Target, a TY-Chap domain-containing protein from Nocardia (possibly one domain of it): MDTLGTLVERTLERTLVGYDRRAVIASVDTPSQYVQWRTFGRSEIPDGLSVEVSDPGRLSRTRWWRRRAEDGALPALPLTEDQVATLAHLGFRRGRPGYRCDVAVATTDHDQVADLLVIVLQDVLDVTHPVQVTVEVF

Starting design, an 88-residue minibinder: NKLEKKKRQKKNIKEFKKFKKEILKEAKPYLTKEQQKELKDLADKLLEKIKKDPDITPFQADKYAMDVSDLYEDLLEENGYDDEEDYQ

Modelled complex:
């Protein structure tokens, strides 16, 4: 079985093979709790990652999102002050619908990016085991 | 299998087209024509991804719709309209 670190490293590698790739690691029990990232740049090796951590209590309230919420209950629990403080310490800024951090992969060790993602999963989303999440790369 | 993927793909396309129509209609009084085109161009690009790939799941199509919604919210903010996250 994979560790959380191995899962993150493998998922990161699957996205770093090109620009305009996306990964989503979402809680099995609460899919509105997720971390996702998108690669950007114009070369075979992306220039960077845009990392987003969801805030389930602040997800978009457009008609599309409301229809999805009506089909199944999505938790409307906001991130706690401690969770927001942790994200701020890690360099995330408030965005829509959650918190964002851009990481330059050309100048940042990939291990450091993986460590950041693991810290977010563990310390913000309380994910400690791969069985707690689904992974999508697309 | 292939039949189930085709039905899923057809449903994803239908729902995304409906979303595109609704968000572009909602955007008209708030965005410039150039901004409306930017929003439409993103929606069209993502719709083409859905049309070209029968393996796209409903979850993934929802993420594409959220990308369009996020752009719309960013454009509203540029125009000074979005002072509150729950204002809709």
């Amino acid at each position: 079985m994979d560790t959380l670190g191995t899962l993150v490293e493998r998922t990161l590698e699957r996205t770093l093979v090109g620009y305009d790739r996306r990964a989503v690691i979402a809680s099995v029990d609460t899919p509105s709790q997720y971390v996702q990232w998108r690669t950007f740049g114009r070369s075979e090796i992306p220039d960077g990652l845009s990392v987003e951590v969801s805030d389930p209590g602040r997800l978009s309230r457009t008609r599309w999102w409301r229809r999805r919420a009506e089909d199944g209950a999505l938790p409307a629990l906001p991130l706690t002050e401690d969770q927001v403080a942790t994200l701020a310490h890690l360099g995330f800024r408030r965005g829509r619908p959650g918190y964002r951090c851009d990481v330059a992969v050309a100048t940042t060790d990939h291990d450091q990016v993986a460590d950041l993602l693991v810290i977010v999963l563990q310390d913000v989303l309380d994910v400690t085991h791969p069985v707690q999440v689904t992974v999508e790369v697309f | 299998n292939k039949l189930e993927k085709k039905k899923r793909q057809k449903k994803n396309i239908k729902e995304f087209k409906k979303f595109k129509k609704e968000i572009l209609k909602e955007a008209k009084p708030y965005l410039t024509k150039e901004q409306q085109k930017e929003l439409k161009d993103l929606a069209d690009k993502l719709l083409e991804k859905i049309k070209k790939d029968p393996d796209i799941t409903p979850f993934q199509a929802d993420k594409y719709a959220m990308d369009v919604s996020d752009l719309y919210e960013d454009l509203l903010e540029e125009n000074g309209y979005d002072d509150e996250e729950d204002y809709q």

The site spanned a helical stretch of the target rich in arginine and tryptophan (R58 to R68), a strand surface including R22, V24, Y34, R38, E136 and F138, and a loop carrying R96 and P97. The starting binder faced it mainly with helix 3, with further contacts from helices 1 and 2 and the tail. All structures here were computed, and the binding outcomes were judged from those models, not measured.

Q60→K, the first candidate, likely made a looser binder than the starting design. In binder helix 3, Q60 had hydrogen-bonded to the target's E136 and rested against its F138. Lysine could in principle pair with a glutamate, yet the complex could not be modelled reliably. The shape and hydrogen-bonding geometry of the amide may have mattered more than charge.

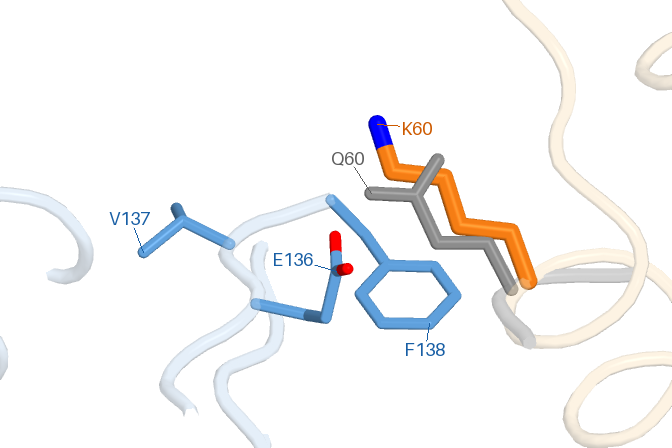
Q60→K beside the target's E136, V137 and F138, with the old side chain gray, the new one orange and target residues blue. These views use one predicted model apiece and draw its polar contacts as dashes; only those that persist from model to model count as bonds in the text.

The candidate combining Q60→H and D82→S was predicted to be strongly affinity-lowering. Again no dependable complex emerged. D82, in the binder's tail, had no lasting target contact, so suspicion fell on the replacement of Q60, whose reach to the target's E136 a rigid ring might not reproduce.

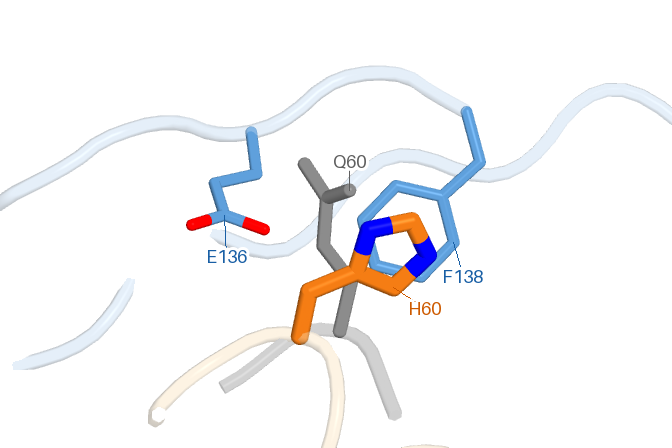
Q60→H near the target's E136 and F138.

Relative to the working design, still the starting sequence, D62→E did not appreciably alter the predicted association. The longer acid on helix 3 kept both the salt bridge to the target's R68 and the contact with its W64, while binder Y87 picked up the target's R58. Either acid apparently served, and D62 was retained.

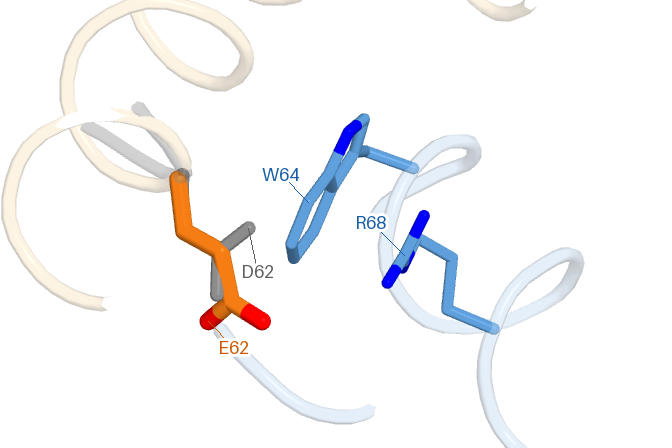
D62→E with the target's W64 and R68.

With A65→Y and M66→L together, predicted binding worsened sharply. These helix 3 residues had lain against the target's W64 and W65 respectively, and the candidate could not be placed with confidence. Tyrosine may have been too bulky, or branched leucine less adaptable than methionine; the two effects were not separated.

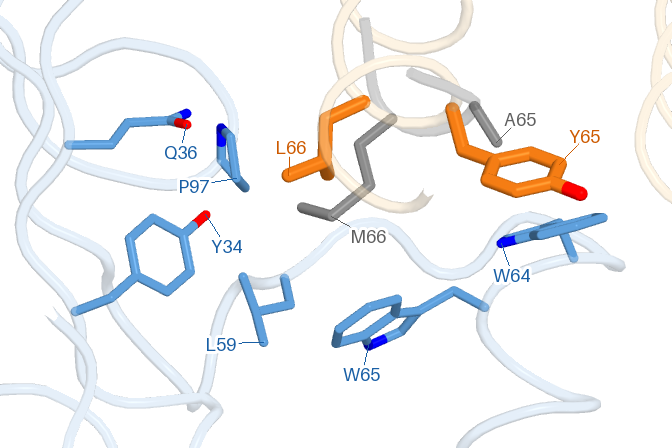
A65→Y and M66→L laid onto the earlier design's pose, near the target's Y34, L59, W64 and W65.

When D67→Q and E85→D were introduced, modelled binding was greatly weakened. D67 on helix 3 had formed salt bridges with the target's R22 and R38, and E85 in the tail with its R58. No trustworthy pose remained. Neutralizing an acid beside arginines was a plausible cause, though shortening E85 could also have contributed.

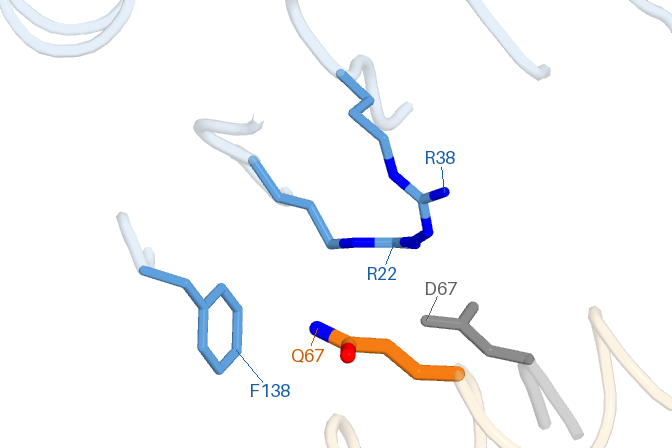
D67→Q with the target's R22, R38 and F138.

K63→F boosted predicted binding. The helix 3 lysine had lain across the target's V24 and F138; phenylalanine kept those contacts and reached Y34 and Q36 as well. An aromatic ring probably suited this largely nonpolar patch better than a charged chain. Although binder K45 lost its salt bridge to the target's D20, this candidate became the working design.

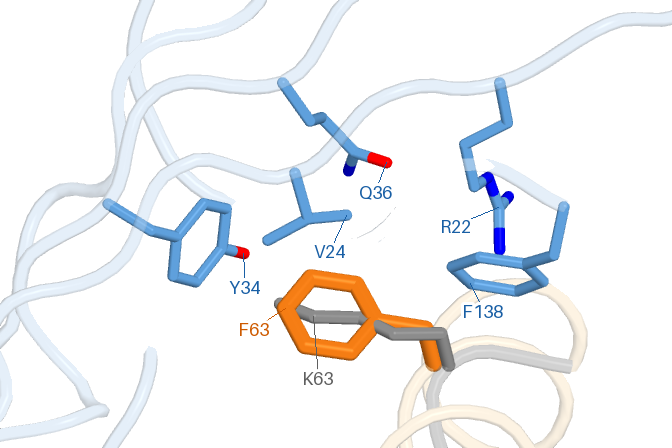
K63→F among the target's R22, V24, Y34, Q36 and F138.

A61→F with D70→Y likely left the binder neither tighter nor looser. On helix 3, F61 made a new contact with the target's W64, and Y70 lay against its R96 and P97, removing a negative charge from beside its E52. However, binder E26 and D74 lost their salt bridges to the target's R63 and R96. Gains and losses may have cancelled, and neither mutation was kept.

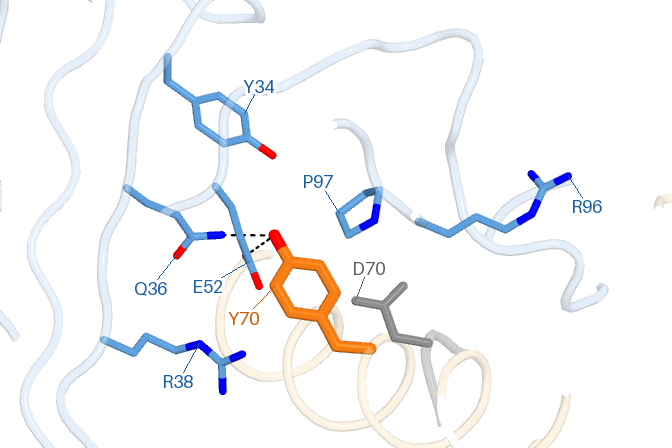
D70→Y near the target's E52, R96 and P97.

The pairing of E15→I and F59→T came out as affinity-enhancing in the prediction. In helix 1, E15 had only grazed the target's R68, whereas isoleucine settled against its W64. In helix 3, threonine gave up phenylalanine's contacts with the target's V24 and A26 and just brushed E136. The binder shifted, bringing its K18 onto the target's W64 and its E26 into a hydrogen bond with the backbone of the target's R63. Better cover for the tryptophan may explain the gain, but neither mutation could be credited alone. Both entered the working design.

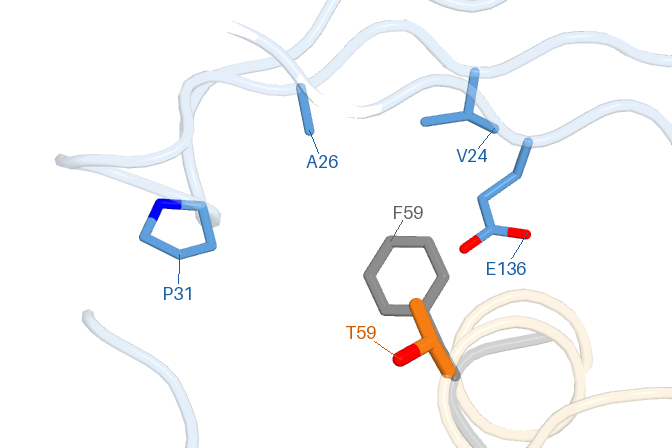
F59→T beside the target's V24, A26, P31 and E136.

Against this working design, D70→Y with Y87→E markedly weakened the computed association. Y70 added the target's L59 to the existing P97 contact, but in the tail E87 scarcely reached the target's R61, against which tyrosine had rested. Binder I15 and K18 also left the target's W64. Since D70→Y had appeared in a neutral pair, Y87→E was a suspect, though the pose had changed in the meantime.

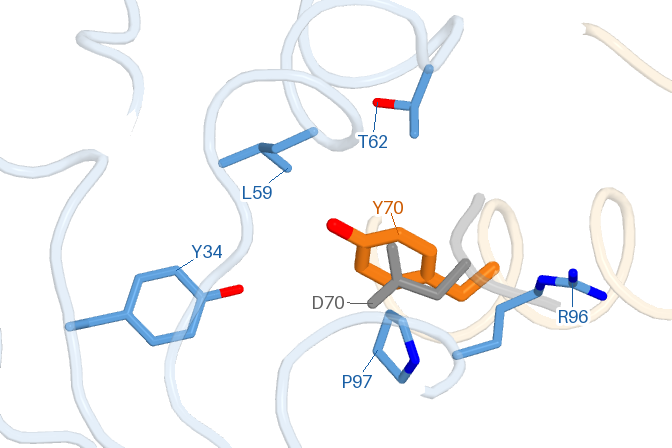
D70→Y with the target's Y34, L59, T62, R96 and P97.

For P58→N, the modelled result was worse binding. Neither residue made steady target contact from this position at the start of helix 3. Nevertheless the binder moved: its K18 left the target's W64, its F63 left F138, and its E26 lost the backbone hydrogen bond. Proline's rigidity may have helped set the helix in place, an effect that direct contacts could not show.

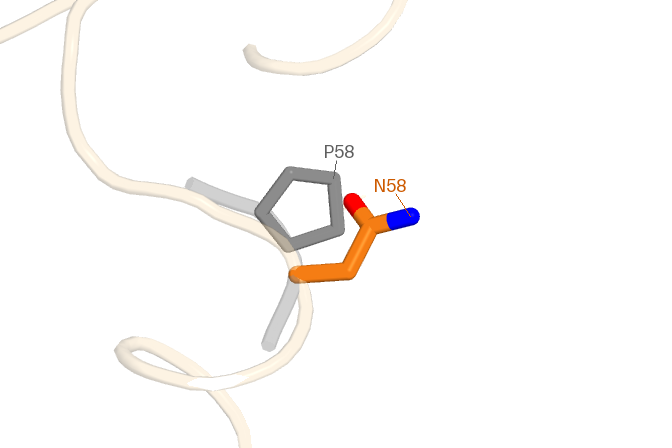
P58→N, with no target residue close enough to be drawn.

When E73→L and Y87→L were introduced, predicted binding improved. E73 on helix 3 had held the target's R61 through a salt bridge and a backbone hydrogen bond. Leucine instead nestled against the target's R58, R61 and T62, while L87 preserved the tail's contact with R61. Binder D70 and D74 gained salt bridges to the target's R58, and binder T57 a hydrogen bond to its E136. Arginine has a nonpolar stem as well as a charged tip, so leucines may have covered the stems while nearby acids met the tips. The pair was carried forward.

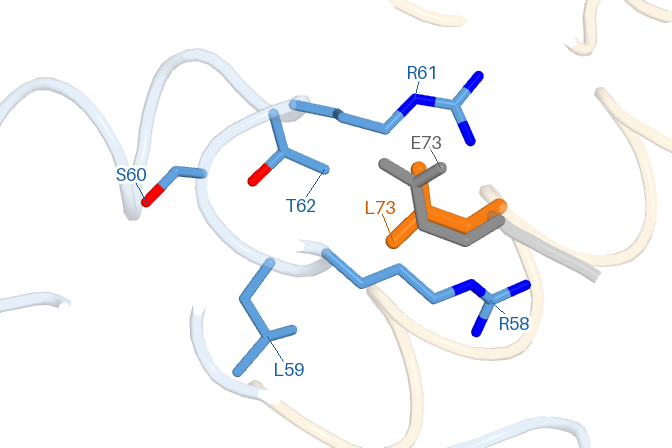
E73→L beside the target's R58, L59, S60, R61 and T62.

A65→E greatly reduced computed binding. The helix 3 alanine had by then been sitting against the target's W65, and glutamate found no steady partner. The pose shifted, pulling binder I15 and K18 off the target's W64 and binder I23 off its T62. Taken with the earlier candidate containing A65→Y, this suggested little room for a larger side chain.

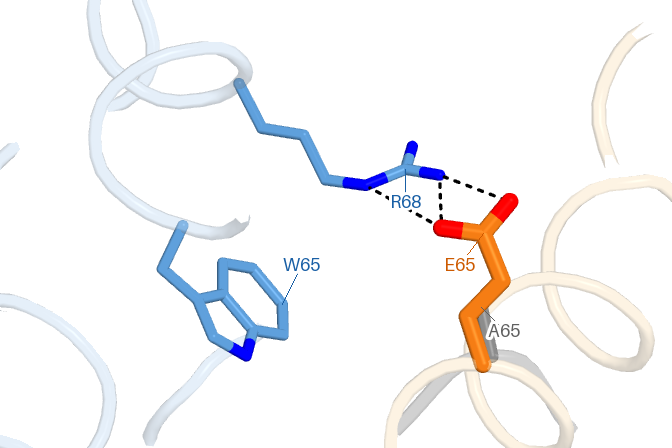
A65→E near the target's W65 and R68.

F19→I with F63→L likely made a much looser binder. I19 in helix 1 still met the target's W64, and L63 in helix 3 still met its V24, Y34 and F138, so their own contacts did not explain the drop. Binder I15 and K18, however, lost the target's W64. Smaller aliphatic side chains may have filled these spaces less well than the rings.

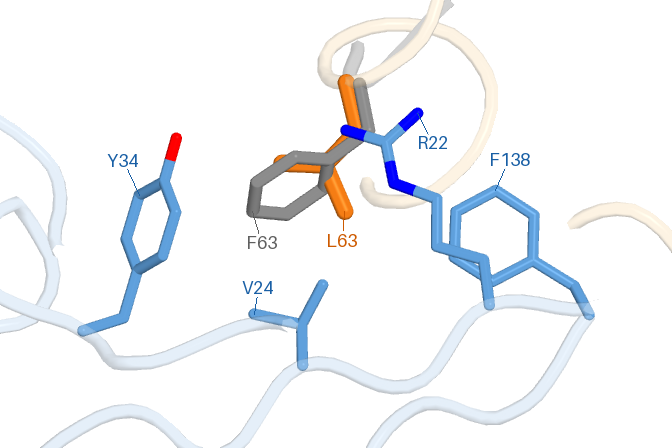
F63→L among the target's R22, V24, Y34 and F138.

The candidate carrying L76→A and E77→R was modelled as strongly affinity-lowering. On helix 3, L76 had only skimmed the target's R61, and alanine lost even that. E77 had formed salt bridges with the target's R58, R61 and R96, whereas R77 put a positive charge next to R96. Charge reversal seemed the likelier cause.

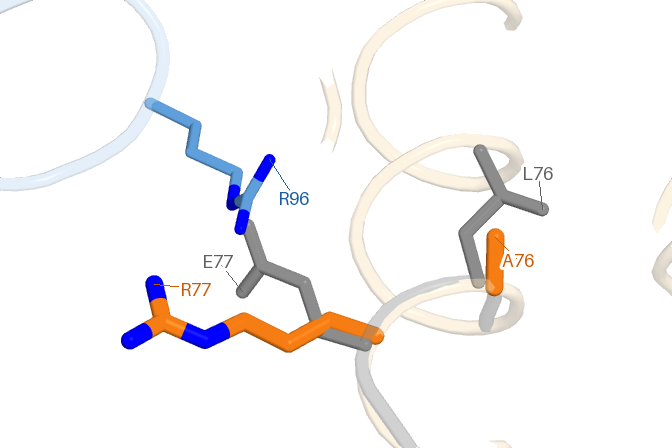
E77→R and L76→A with the target's R96, the old binder laid onto the new pose.

E22→Q with E77→R severely weakened the predicted association. In helix 1, E22 had touched the target's W64 and formed a salt bridge with its R67, which glutamine hardly reached. Binder R77 sat near the target's R58 and R94, and the pose shifted. This recurrence supported the idea of repulsion at position 77, although E77→R was never tried alone.

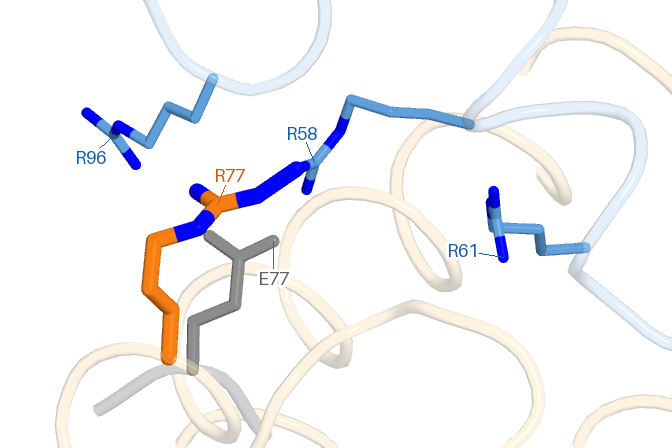
E77→R near the target's R58, R61 and R96.

Under L73→F and L87→S, expected binding worsened considerably. Phenylalanine kept the target's T62 but lost its R58 and R61, and serine no longer held the tail against R61. The binder moved, losing helix 1 contacts too. The ring may have fitted poorly where leucine had sat, and serine was perhaps too small and polar to cover an arginine stem.

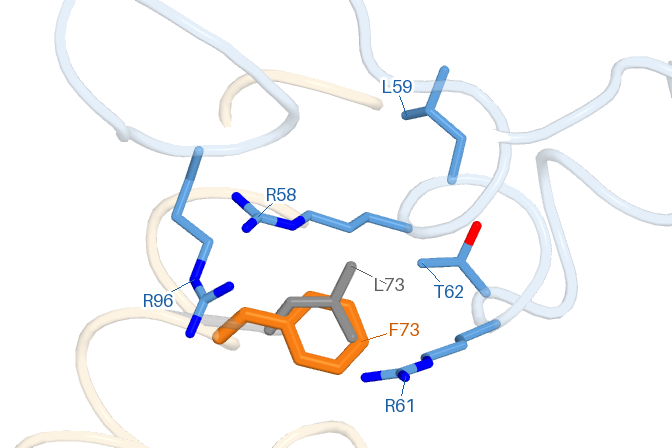
L73→F with the target's R58, L59, R61, T62 and R96.

When I15→L and L73→N were introduced, modelled binding was much weakened. L15 made only glancing contact with the target's W64, while N73 gave up the target's R58, R61 and T62 for faint contact with L59 and R96. Binder M66 also left the target's L59. Both the altered branching at 15 and the short polar side chain at 73 could have loosened the fit.

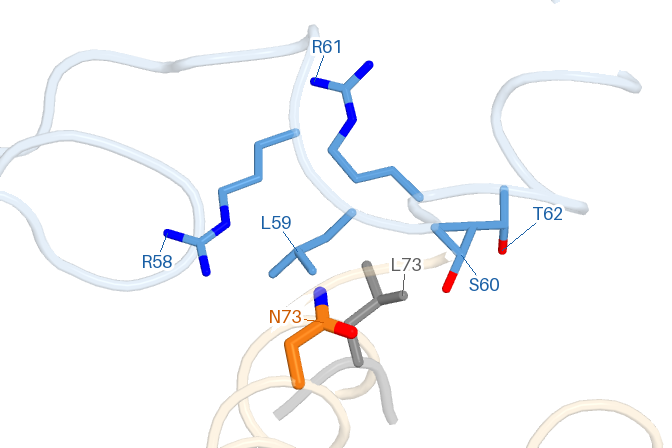
L73→N beside the target's R58, L59, S60, R61 and T62.

The best design overall carried E15→I, F59→T, K63→F, E73→L and Y87→L. It had a confidently modelled interface and was predicted to bind far better than the start.

Final design: NKLEKKKRQKKNIKIFKKFKKEILKEAKPYLTKEQQKELKDLADKLLEKIKKDPDITPTQADFYAMDVSDLYLDLLEENGYDDEEDLQ

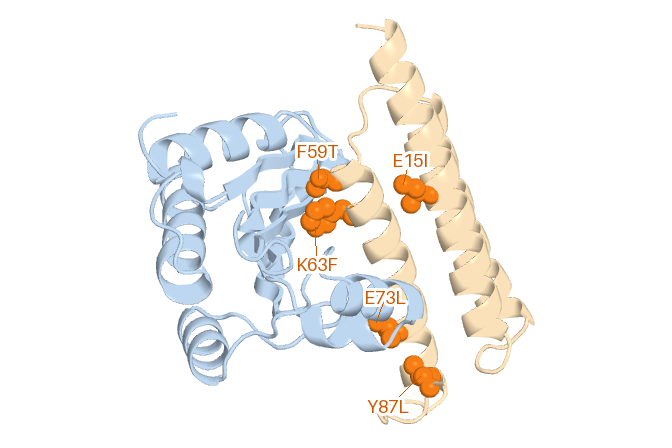
The whole final complex, with the target pale blue, the binder pale orange and side chains that differ from the start as orange spheres.

The predictions favored well-fitted nonpolar contacts flanked by acids. The clearest single gain was phenylalanine at binder position 63, over the target's V24, Y34 and F138. In helix 1, the best design surrounded the target's W64 with I15, K18, F19 and E22. In helix 3, it used small A65 and flexible M66 against the target's W65, and Q60 to hydrogen-bond to its E136, with T59 alongside and P58 starting the helix. Leucines at binder 73 and 87 lay against the target's R61.

The models also favored keeping acids opposite the target's arginines: binder E22 for R67, aspartate or glutamate at 62 for R68, D67 for R22 and R38, D70 and D74 for R58, and E77 for R58, R61 and R96. They argued against replacing binder Q60 or P58, enlarging A65, or putting positive charge at 77. On the less certain evidence of paired mutations, they also disfavored neutralizing E22 or D67, shrinking F19 or F63, and exchanging I15, L73 or L87 for side chains of different shape or polarity.